Interviewer: The target is a blue (type 1) copper domain-containing protein from Hyphomicrobiales.

Target sequence: MQFLRIGLALTTLAVAAPAFADSTVNVKLWDKNGDMNADAKMGLGMPANMSMAMMKIQVDKKVVPAGKVTFDVTNTSKATVHEMIVVPVTDPKKTTLPYISNENRVDEDAAGHLGEVSELDPGKSGSLTLDLKPGFYAVFCNIPDHFMNGMWATIKVQ

Starting minibinder: DRAVDREELEDKLDNLEENLAGEEDAGLATQSFVYEAMKLAEVVDSPESAERFRAVVERLEARPEYLLNFSPAELEALRAALEEVEREAARRQ

Folding the sequences together gives this model.
């Protein structure tokens, strides 16, 4: 009985997935510095010189690779507490965040809260590291009214 | 009335324009836009700033897919805010 030995064809294994890149996103929580506290406390509405109406989140990277993402967050306000909450977004072209109108804030649990840099006093900084899958994410401040004043940004993870 | 830091006002107008120009953020941009615009309308006080504010509102109106995210009441409130901004700018000429 003769056994024929056939050489195995070399199976090309896919090289390991792209290296995990740790990414850092620098985040500025910003509003107009100065007068907001005086005017906001005197009126029942918004301050005339716009500290409450002039707020935003600025990110230095809107696109990062999947994996560990560190958010280095600084509250640059002179007067107002801010925070940063991270949620997933299914389709940023159509997605709105679930909003609790009588609390003037996003429903964080319904939005899918992934983590946060909790309330930062003026001038303070915090850090958050998340392991993010490919997709879209929103960061926002959930101090009352701040999200609806435009205090949010989106990040694409790919 | 109070003095408005023109640079900060222009930065907010720039931000609103950027949000409307971006297609990737349209959901969130439209969710916050009317509230942001109404708050900004309280402090627009020059013909130049009023013209820019009108241009921002006109960009929203030119994008009918964004209008699907607003109630009729919200749209009416935005138009009323625009009319007030223009009236105030005319008064200050």
């Amino acid at each position: 009985m003769q056994f024929l030995r056939i050489g195995l064809a070399l199976t090309t294994l896919a090289v390991a997935a792209p290296a995990f890149a740790d990414s850092t996103v620098n985040v500025k929580l910003w509003d107009k510095n100065g007068d907001m506290n005086a005017d906001a406390k005197m009126g029942l509405g918004m301050p005339a010189n716009m500290s409450m109406a002039m707020m935003k989140i600025q990110v230095d990277k809107k696109v990062v690779p999947a994996g560990k993402v560190t958010f280095d967050v600084t509250n640059t306000s002179k007067a107002t507490v801010h925070e940063m909450i991270v949620v997933p977004v299914t389709d940023p072209k159509k997605t709105t965040l679930p909003y609790i109108s009588n609390e003037n804030r996003v429903d964080e649990d319904a939005a899918g809260h992934l983590g946060e840099v909790s309330e930062l006093d003026p001038g303070k900084s915090g850090s958050l590291t998340l392991d993010l899958k490919p997709g879209f994410y929103a960061v926002f401040c959930n101090i009352p009214d701040h999200f609806m004043n435009g205090m949010w940004a989106t990040i694409k993870v790919q | 009335d109070r003095a408005v830091d023109r640079e900060e006002l222009e930065d907010k107008l720039d931000n609103l324009e950027e949000n409307l120009a971006g297609e990737e953020d349209a959901g969130l941009a439209t969710q916050s836009f009317v509230y942001e615009a109404m708050k900004l309308a309280e402090v627009v006080d020059s013909p130049e700033s009023a013209e820019r504010f009108r241009a921002v509102v006109e960009r929203l109106e030119a994008r009918p897919e964004y209008l699907l995210n607003f109630s009729p009441a919200e749209l009416e409130a935005l138009r009323a805010a625009l009319e007030e901004v223009e009236r105030e700018a005319a008064r200050r000429q």

Designer: All the structures and binding changes here are computed predictions, not experimental observations.

Interviewer: The first round is Asp25Leu, in the binder's second helix. The aspartate forms a salt bridge with target Lys62, rests against Trp152 and hydrogen-bonds to Thr154. How would the edit fare?

Designer: Likely worse than the starting design, which stays the baseline. The variant has no reliably predicted pose. Leucine can supply neither the charge nor the hydrogen bond, which probably explains the loss.

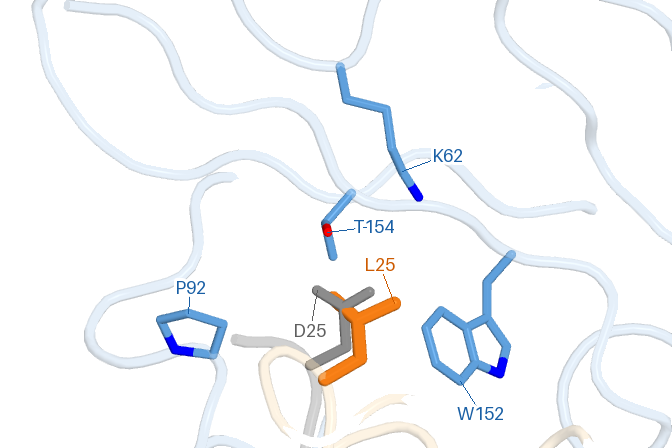
Asp25Leu, with the old side chain in gray, the new one in orange, and target Lys62, Pro92, Trp152 and Thr154 in blue. Each close-up shows one of several predicted models, with close polar atoms joined by dashes; the discussion ignores those that don't recur across predictions.

Interviewer: Binder Leu9, in the first helix, has no consistent contact with the target. Does Leu9Pro make the binder stick better?

Designer: No, predicted binding stays roughly where it was, so leucine remains. Proline makes no lasting contact either, though the pose shifts and binder Glu7 meets target Ala53. Proline usually strains a helix, and the contacts don't explain why it is tolerated here.

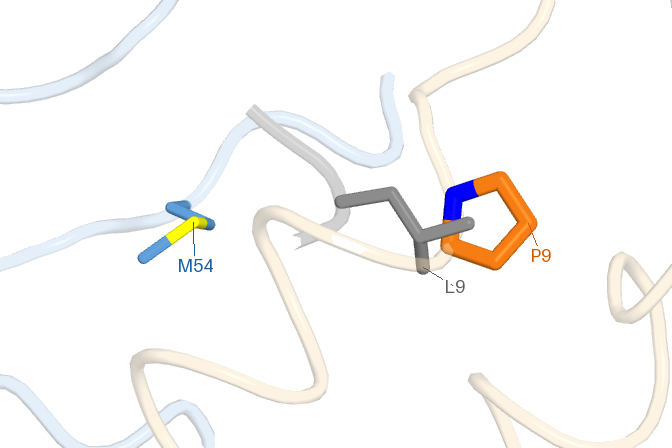
Leu9Pro, shown with target Met54.

Interviewer: Binder Ala26, early in the second helix, touches target Lys93 and shares a backbone hydrogen bond with Pro92. What's the outcome of Ala26Glu?

Designer: A predicted reduction in binding, so the baseline stands. No dependable pose emerges. With the backbones this close, there may be little room for a longer, charged side chain, even beside a lysine.

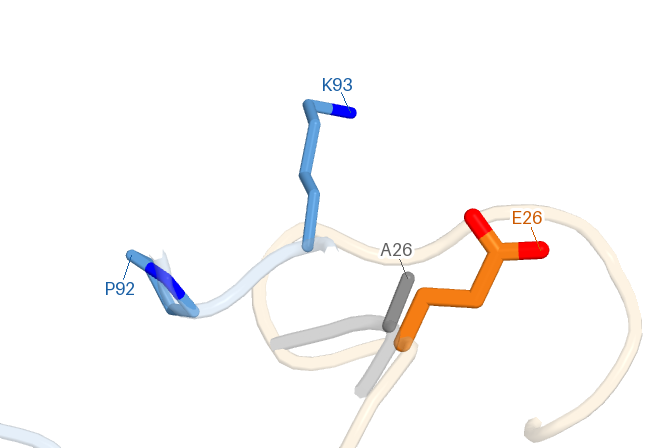
Ala26Glu, shown with target Pro92 and Lys93.

Interviewer: Further along that helix, binder Ser32 lies against target Met148. Is the Ser32Ile variant a weaker or stronger partner?

Designer: Weaker, the prediction suggests, and the edit is dropped. The binder's placement becomes uncertain, so I can only infer that isoleucine is too bulky for this spot, or that the serine's hydroxyl is missed.

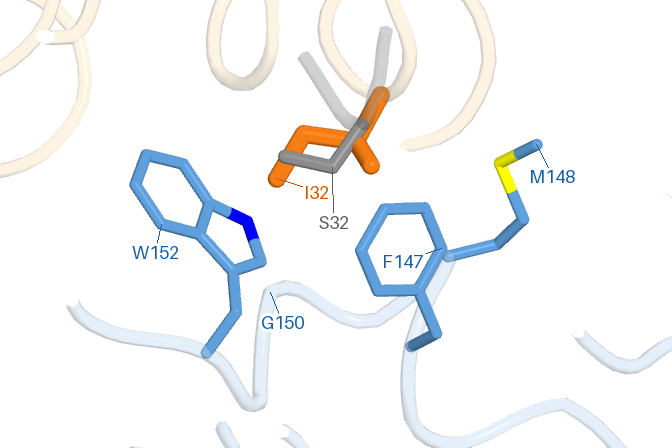
Ser32Ile, shown with target Phe147, Met148, Gly150 and Trp152.

Interviewer: Binder Glu24, in the loop before the second helix, only grazes target Pro92 and Lys93. Does Glu24Ile lose or gain affinity?

Designer: It loses a great deal of predicted affinity, so glutamate stays. The variant finds no convincing pose, and such faint original contacts don't account for that. Perhaps isoleucine, which branches next to the backbone, suits the shape of this loop poorly.

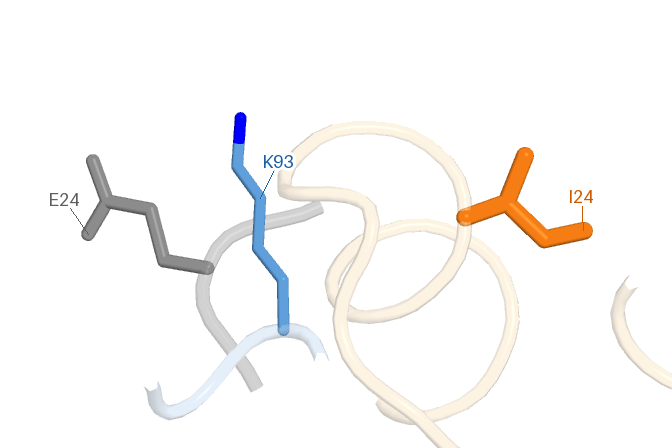
Glu24Ile, with the variant laid onto the earlier design's pose, shown with target Lys93.

Interviewer: Binder Gly27, in the second helix, makes backbone-to-backbone hydrogen bonds with target Pro92 and Lys93. Does Gly27Gln help, hurt or do neither?

Designer: It is predicted to hurt badly, and the baseline is unchanged. The binder can't be placed with confidence. Having no side chain probably lets glycine bring the helix right up to the target's loop, an approach glutamine would obstruct.

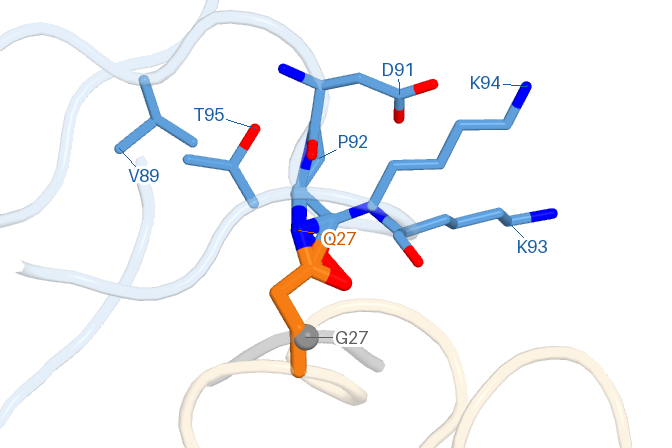
Gly27Gln, shown with target Val89 and the stretch from Asp91 to Thr95.

Interviewer: In the first helix, binder Glu8 leans on target Lys32. Were the binder to carry Glu8Leu, how would it fare?

Designer: Far better, by prediction, and this becomes the baseline. Leucine keeps the Lys32 contact and adds target Met52. Binder Lys12 gains a hydrogen bond to the backbone of target Ala53, and binder Lys39 reaches target Met50 and Ser51, although binder Leu28 loses its backbone bond to target Thr95. A medium-sized nonpolar side chain seems to suit this methionine-rich loop.

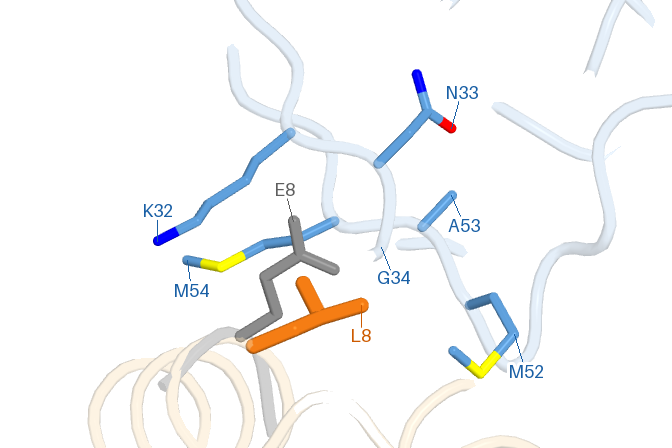
Glu8Leu, with the old binder laid onto the new pose, shown with target Lys32, Met52, Ala53 and Met54.

Interviewer: One helical turn on, binder Lys12 hydrogen-bonds to the backbone of target Met50 and Ala53 and touches Met54. Does Lys12Met improve binding?

Designer: No, it makes modelled binding worse, so lysine is kept. Methionine still touches Met54 but loses both hydrogen bonds. Some contacts appear elsewhere, while binder Leu8 leaves target Met52, and binder Lys39 and Glu42 release target Ser51. The lysine's amino group likely holds this loop in place through its backbone carbonyls.

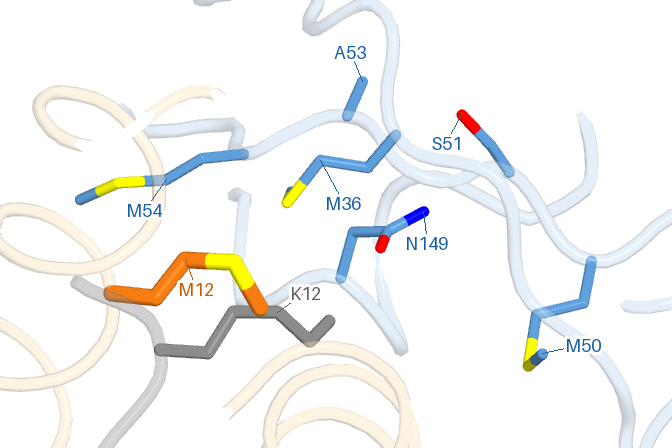
Lys12Met, shown with target Met36, Met50, Ser51, Ala53, Met54 and Asn149.

Interviewer: Binder Gln31, in the second helix, nestles against target Thr96, Leu97 and Phe147 and hydrogen-bonds to the Leu97 backbone. What comes of Gln31Arg?

Designer: A large reduction in predicted binding, so glutamine stays. Arginine gives up those contacts for one with target Met148. Despite a few gains elsewhere, binder Leu28 loses target Phe147 and binder Tyr35 loses target Asp145. The site appears to need a shorter, neutral amide that can fit closely while bonding to the backbone.

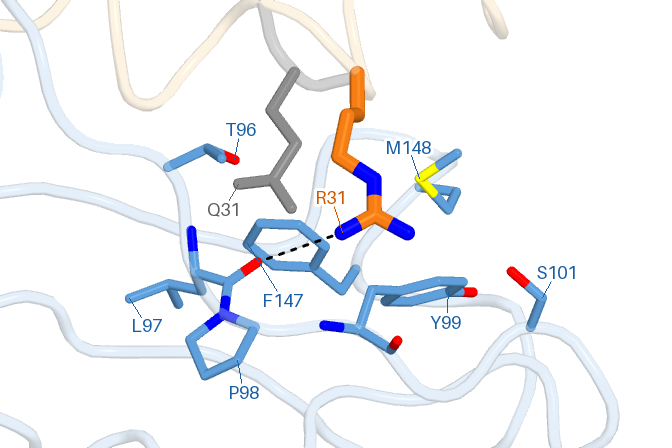
Gln31Arg, shown with target Thr96, Leu97, Tyr99, Phe147 and Met148.

Interviewer: Binder Glu36, within the same helix, contacts target Asn149. Does Glu36Pro make a weaker or stronger partner?

Designer: Much weaker, as computed, and it isn't kept. Proline touches target Met148 instead, while binder Lys12 loses target Met54 and binder Lys39 loses target Met50 and Ser51. Lacking a backbone amide hydrogen, proline may distort the helix that carries much of the interface.

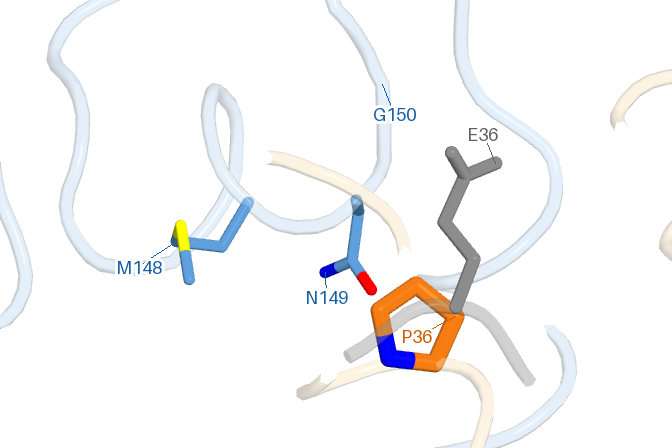
Glu36Pro, shown with target Met148, Asn149 and Gly150.

Interviewer: Binder Asp11, in the first helix, has a salt bridge to target Lys32 and touches Met54. Does Asp11Phe lose or gain affinity?

Designer: It gains predicted affinity and joins Glu8Leu in the baseline. The ring settles against target Trp30, Met54, Met55 and Lys56. The pose shifts, with binder Leu8 trading target Lys32 for Ala53 and Met54, and binder Lys12 and Asn15 leaving that methionine. Covering this largely nonpolar patch plausibly outweighs the lost salt bridge.

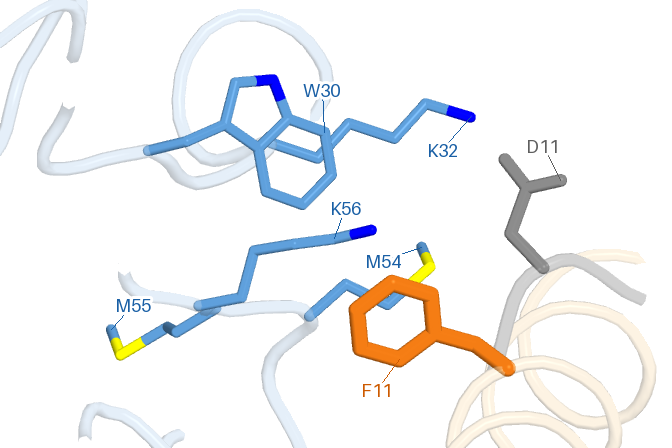
Asp11Phe, shown with target Trp30, Lys32, Met54, Met55 and Lys56.

Interviewer: Binder Leu16, also in the first helix, makes no persistent target contact. How do you rate Leu16Ile?

Designer: Neutral in the prediction, so the baseline holds. Isoleucine doesn't engage the target either. Other contacts come and go: binder Glu23 picks up target Lys93, for example, and binder Phe11 loses target Lys56. A conservative swap outside the interface presumably matters little.

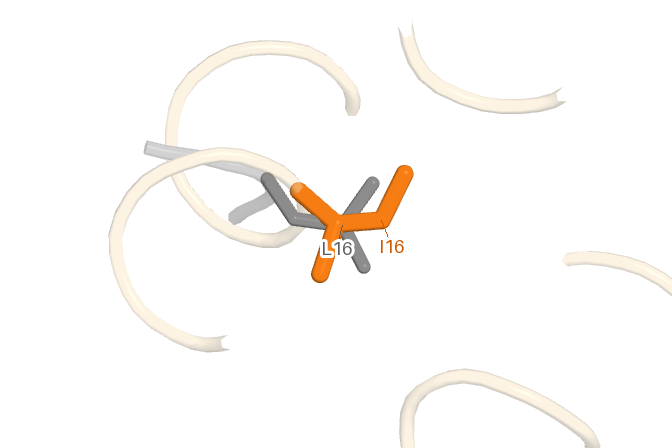
Leu16Ile, with no target residue near enough to be drawn.

Interviewer: This round returns to binder Gly27, still bonded to the backbone of target Pro92 and Lys93. Does Gly27Glu make the binder hold on better?

Designer: No, binding is expected to be far worse, and glycine remains. As with glutamine, there is no trustworthy pose. Since neutral and charged replacements both fare badly, crowding is a likelier cause than charge.

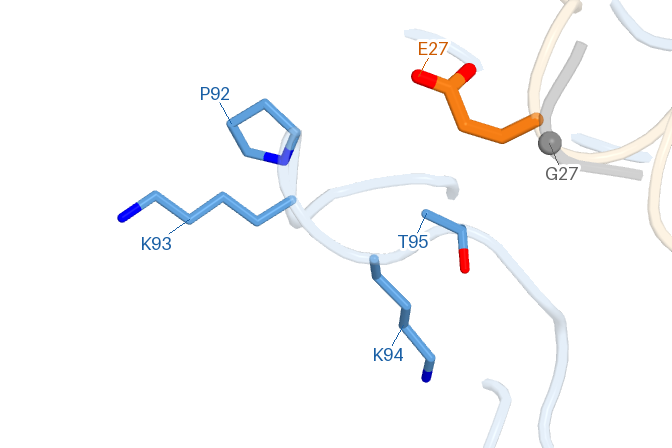
Gly27Glu, shown with target Pro92, Lys93, Lys94 and Thr95.

Interviewer: Binder Leu8 now sits against target Met52, Ala53 and Met54. How would Leu8Trp compare with the baseline?

Designer: Likely far worse, so leucine is retained. Tryptophan contacts target Ser51, Met52 and Ala53, even hydrogen-bonding to the loop's backbone. But binder Lys12, Asp25 and Ser32 lose their hydrogen bonds to target Asn149, Thr154 and Phe147, respectively. The large ring may win local contacts by unseating the rest of the interface.

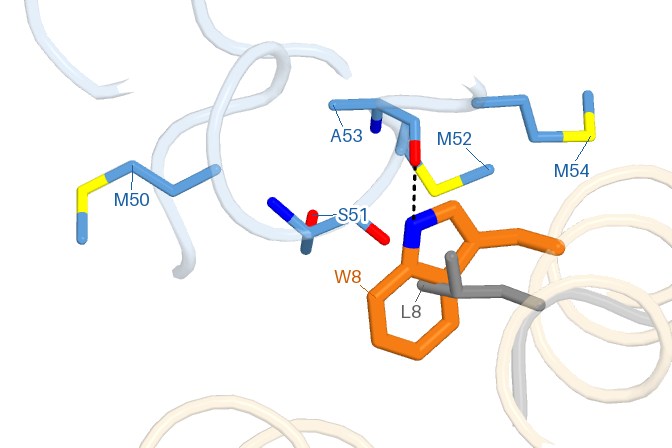
Leu8Trp, shown with the target stretch from Met50 to Met54.

Interviewer: In the current baseline, binder Glu24 touches target Phe136. What does Glu24Phe do to binding?

Designer: No meaningful shift is predicted, and the edit isn't carried forward. Phenylalanine reaches target Lys62, Phe136, Thr154 and Lys156, with a backbone hydrogen bond to Thr154, yet these bring no evident benefit. Its tolerance suggests that isoleucine's trouble was shape more than lost charge, though the baselines differ.

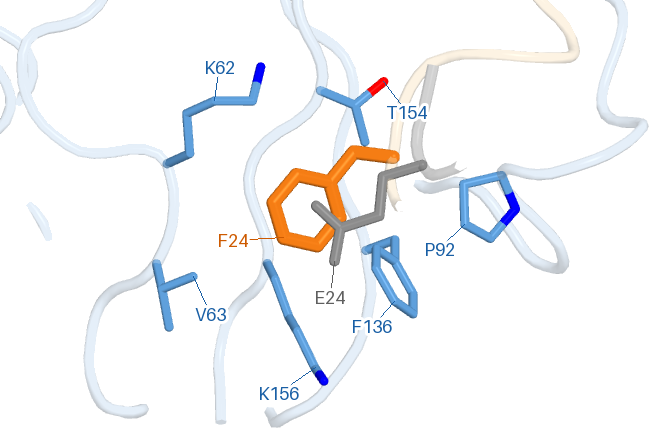
Glu24Phe, shown with target Lys62, Phe136, Thr154 and Lys156.

Interviewer: Binder Ser32 now hydrogen-bonds to target Trp152 and the backbone of Phe147. Is the Ser32Thr variant a weaker or stronger partner?

Designer: Stronger, according to the prediction, and it becomes the baseline. Threonine fits against target Phe147 and Met148 in place of those bonds. Binder Leu28 gains target Thr96, while binder Leu8 loses target Met54. The added methyl probably fills a small space where the larger, wholly nonpolar isoleucine fits poorly.

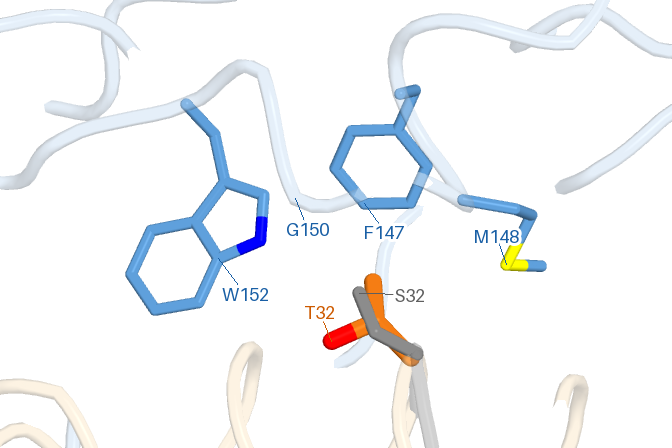
Ser32Thr, shown with target Phe147, Met148, Gly150 and Trp152.

Interviewer: Which design comes out best overall?

Designer: The one carrying Glu8Leu+Asp11Phe+Ser32Thr. It is predicted to bind far better than the start, with a confidently modelled interface.

Its sequence: DRAVDRELLEFKLDNLEENLAGEEDAGLATQTFVYEAMKLAEVVDSPESAERFRAVVERLEARPEYLLNFSPAELEALRAALEEVEREAARRQ

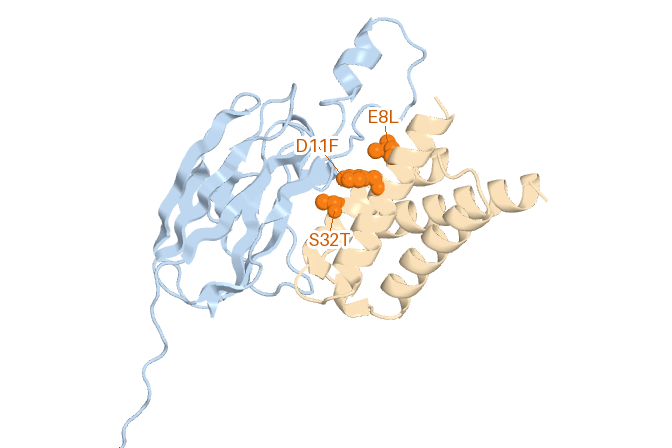
The whole final complex, with the target in pale blue, the binder in pale orange and the side chains that differ from the start as orange spheres.

Interviewer: What does this target want from a binder?

Designer: On the binder's first helix, the predictions favor leucine at 8 against target Met52 and Ala53, an aromatic ring at 11 against target Trp30 and Met54, and lysine at 12 to bond with the target's backbone.

On the second helix, they favor aspartate at 25 for target Lys62 and Thr154, then alanine at 26 and glycine at 27 beside target Pro92 and Lys93. Glutamine at 31 bonds to the backbone of target Leu97, and threonine at 32 fits target Phe147 and Met148. Binder Leu28 and Tyr35 also cover that nonpolar surface, though no edit tests them.

The predictions disfavor long side chains at binder positions 26 and 27, tryptophan at 8, isoleucine at 24 or 32, proline at 36, and giving up the hydrogen bonds at 12, 25 and 31. Added nonpolar contact seems to pay where it fits and leaves those polar anchors in place.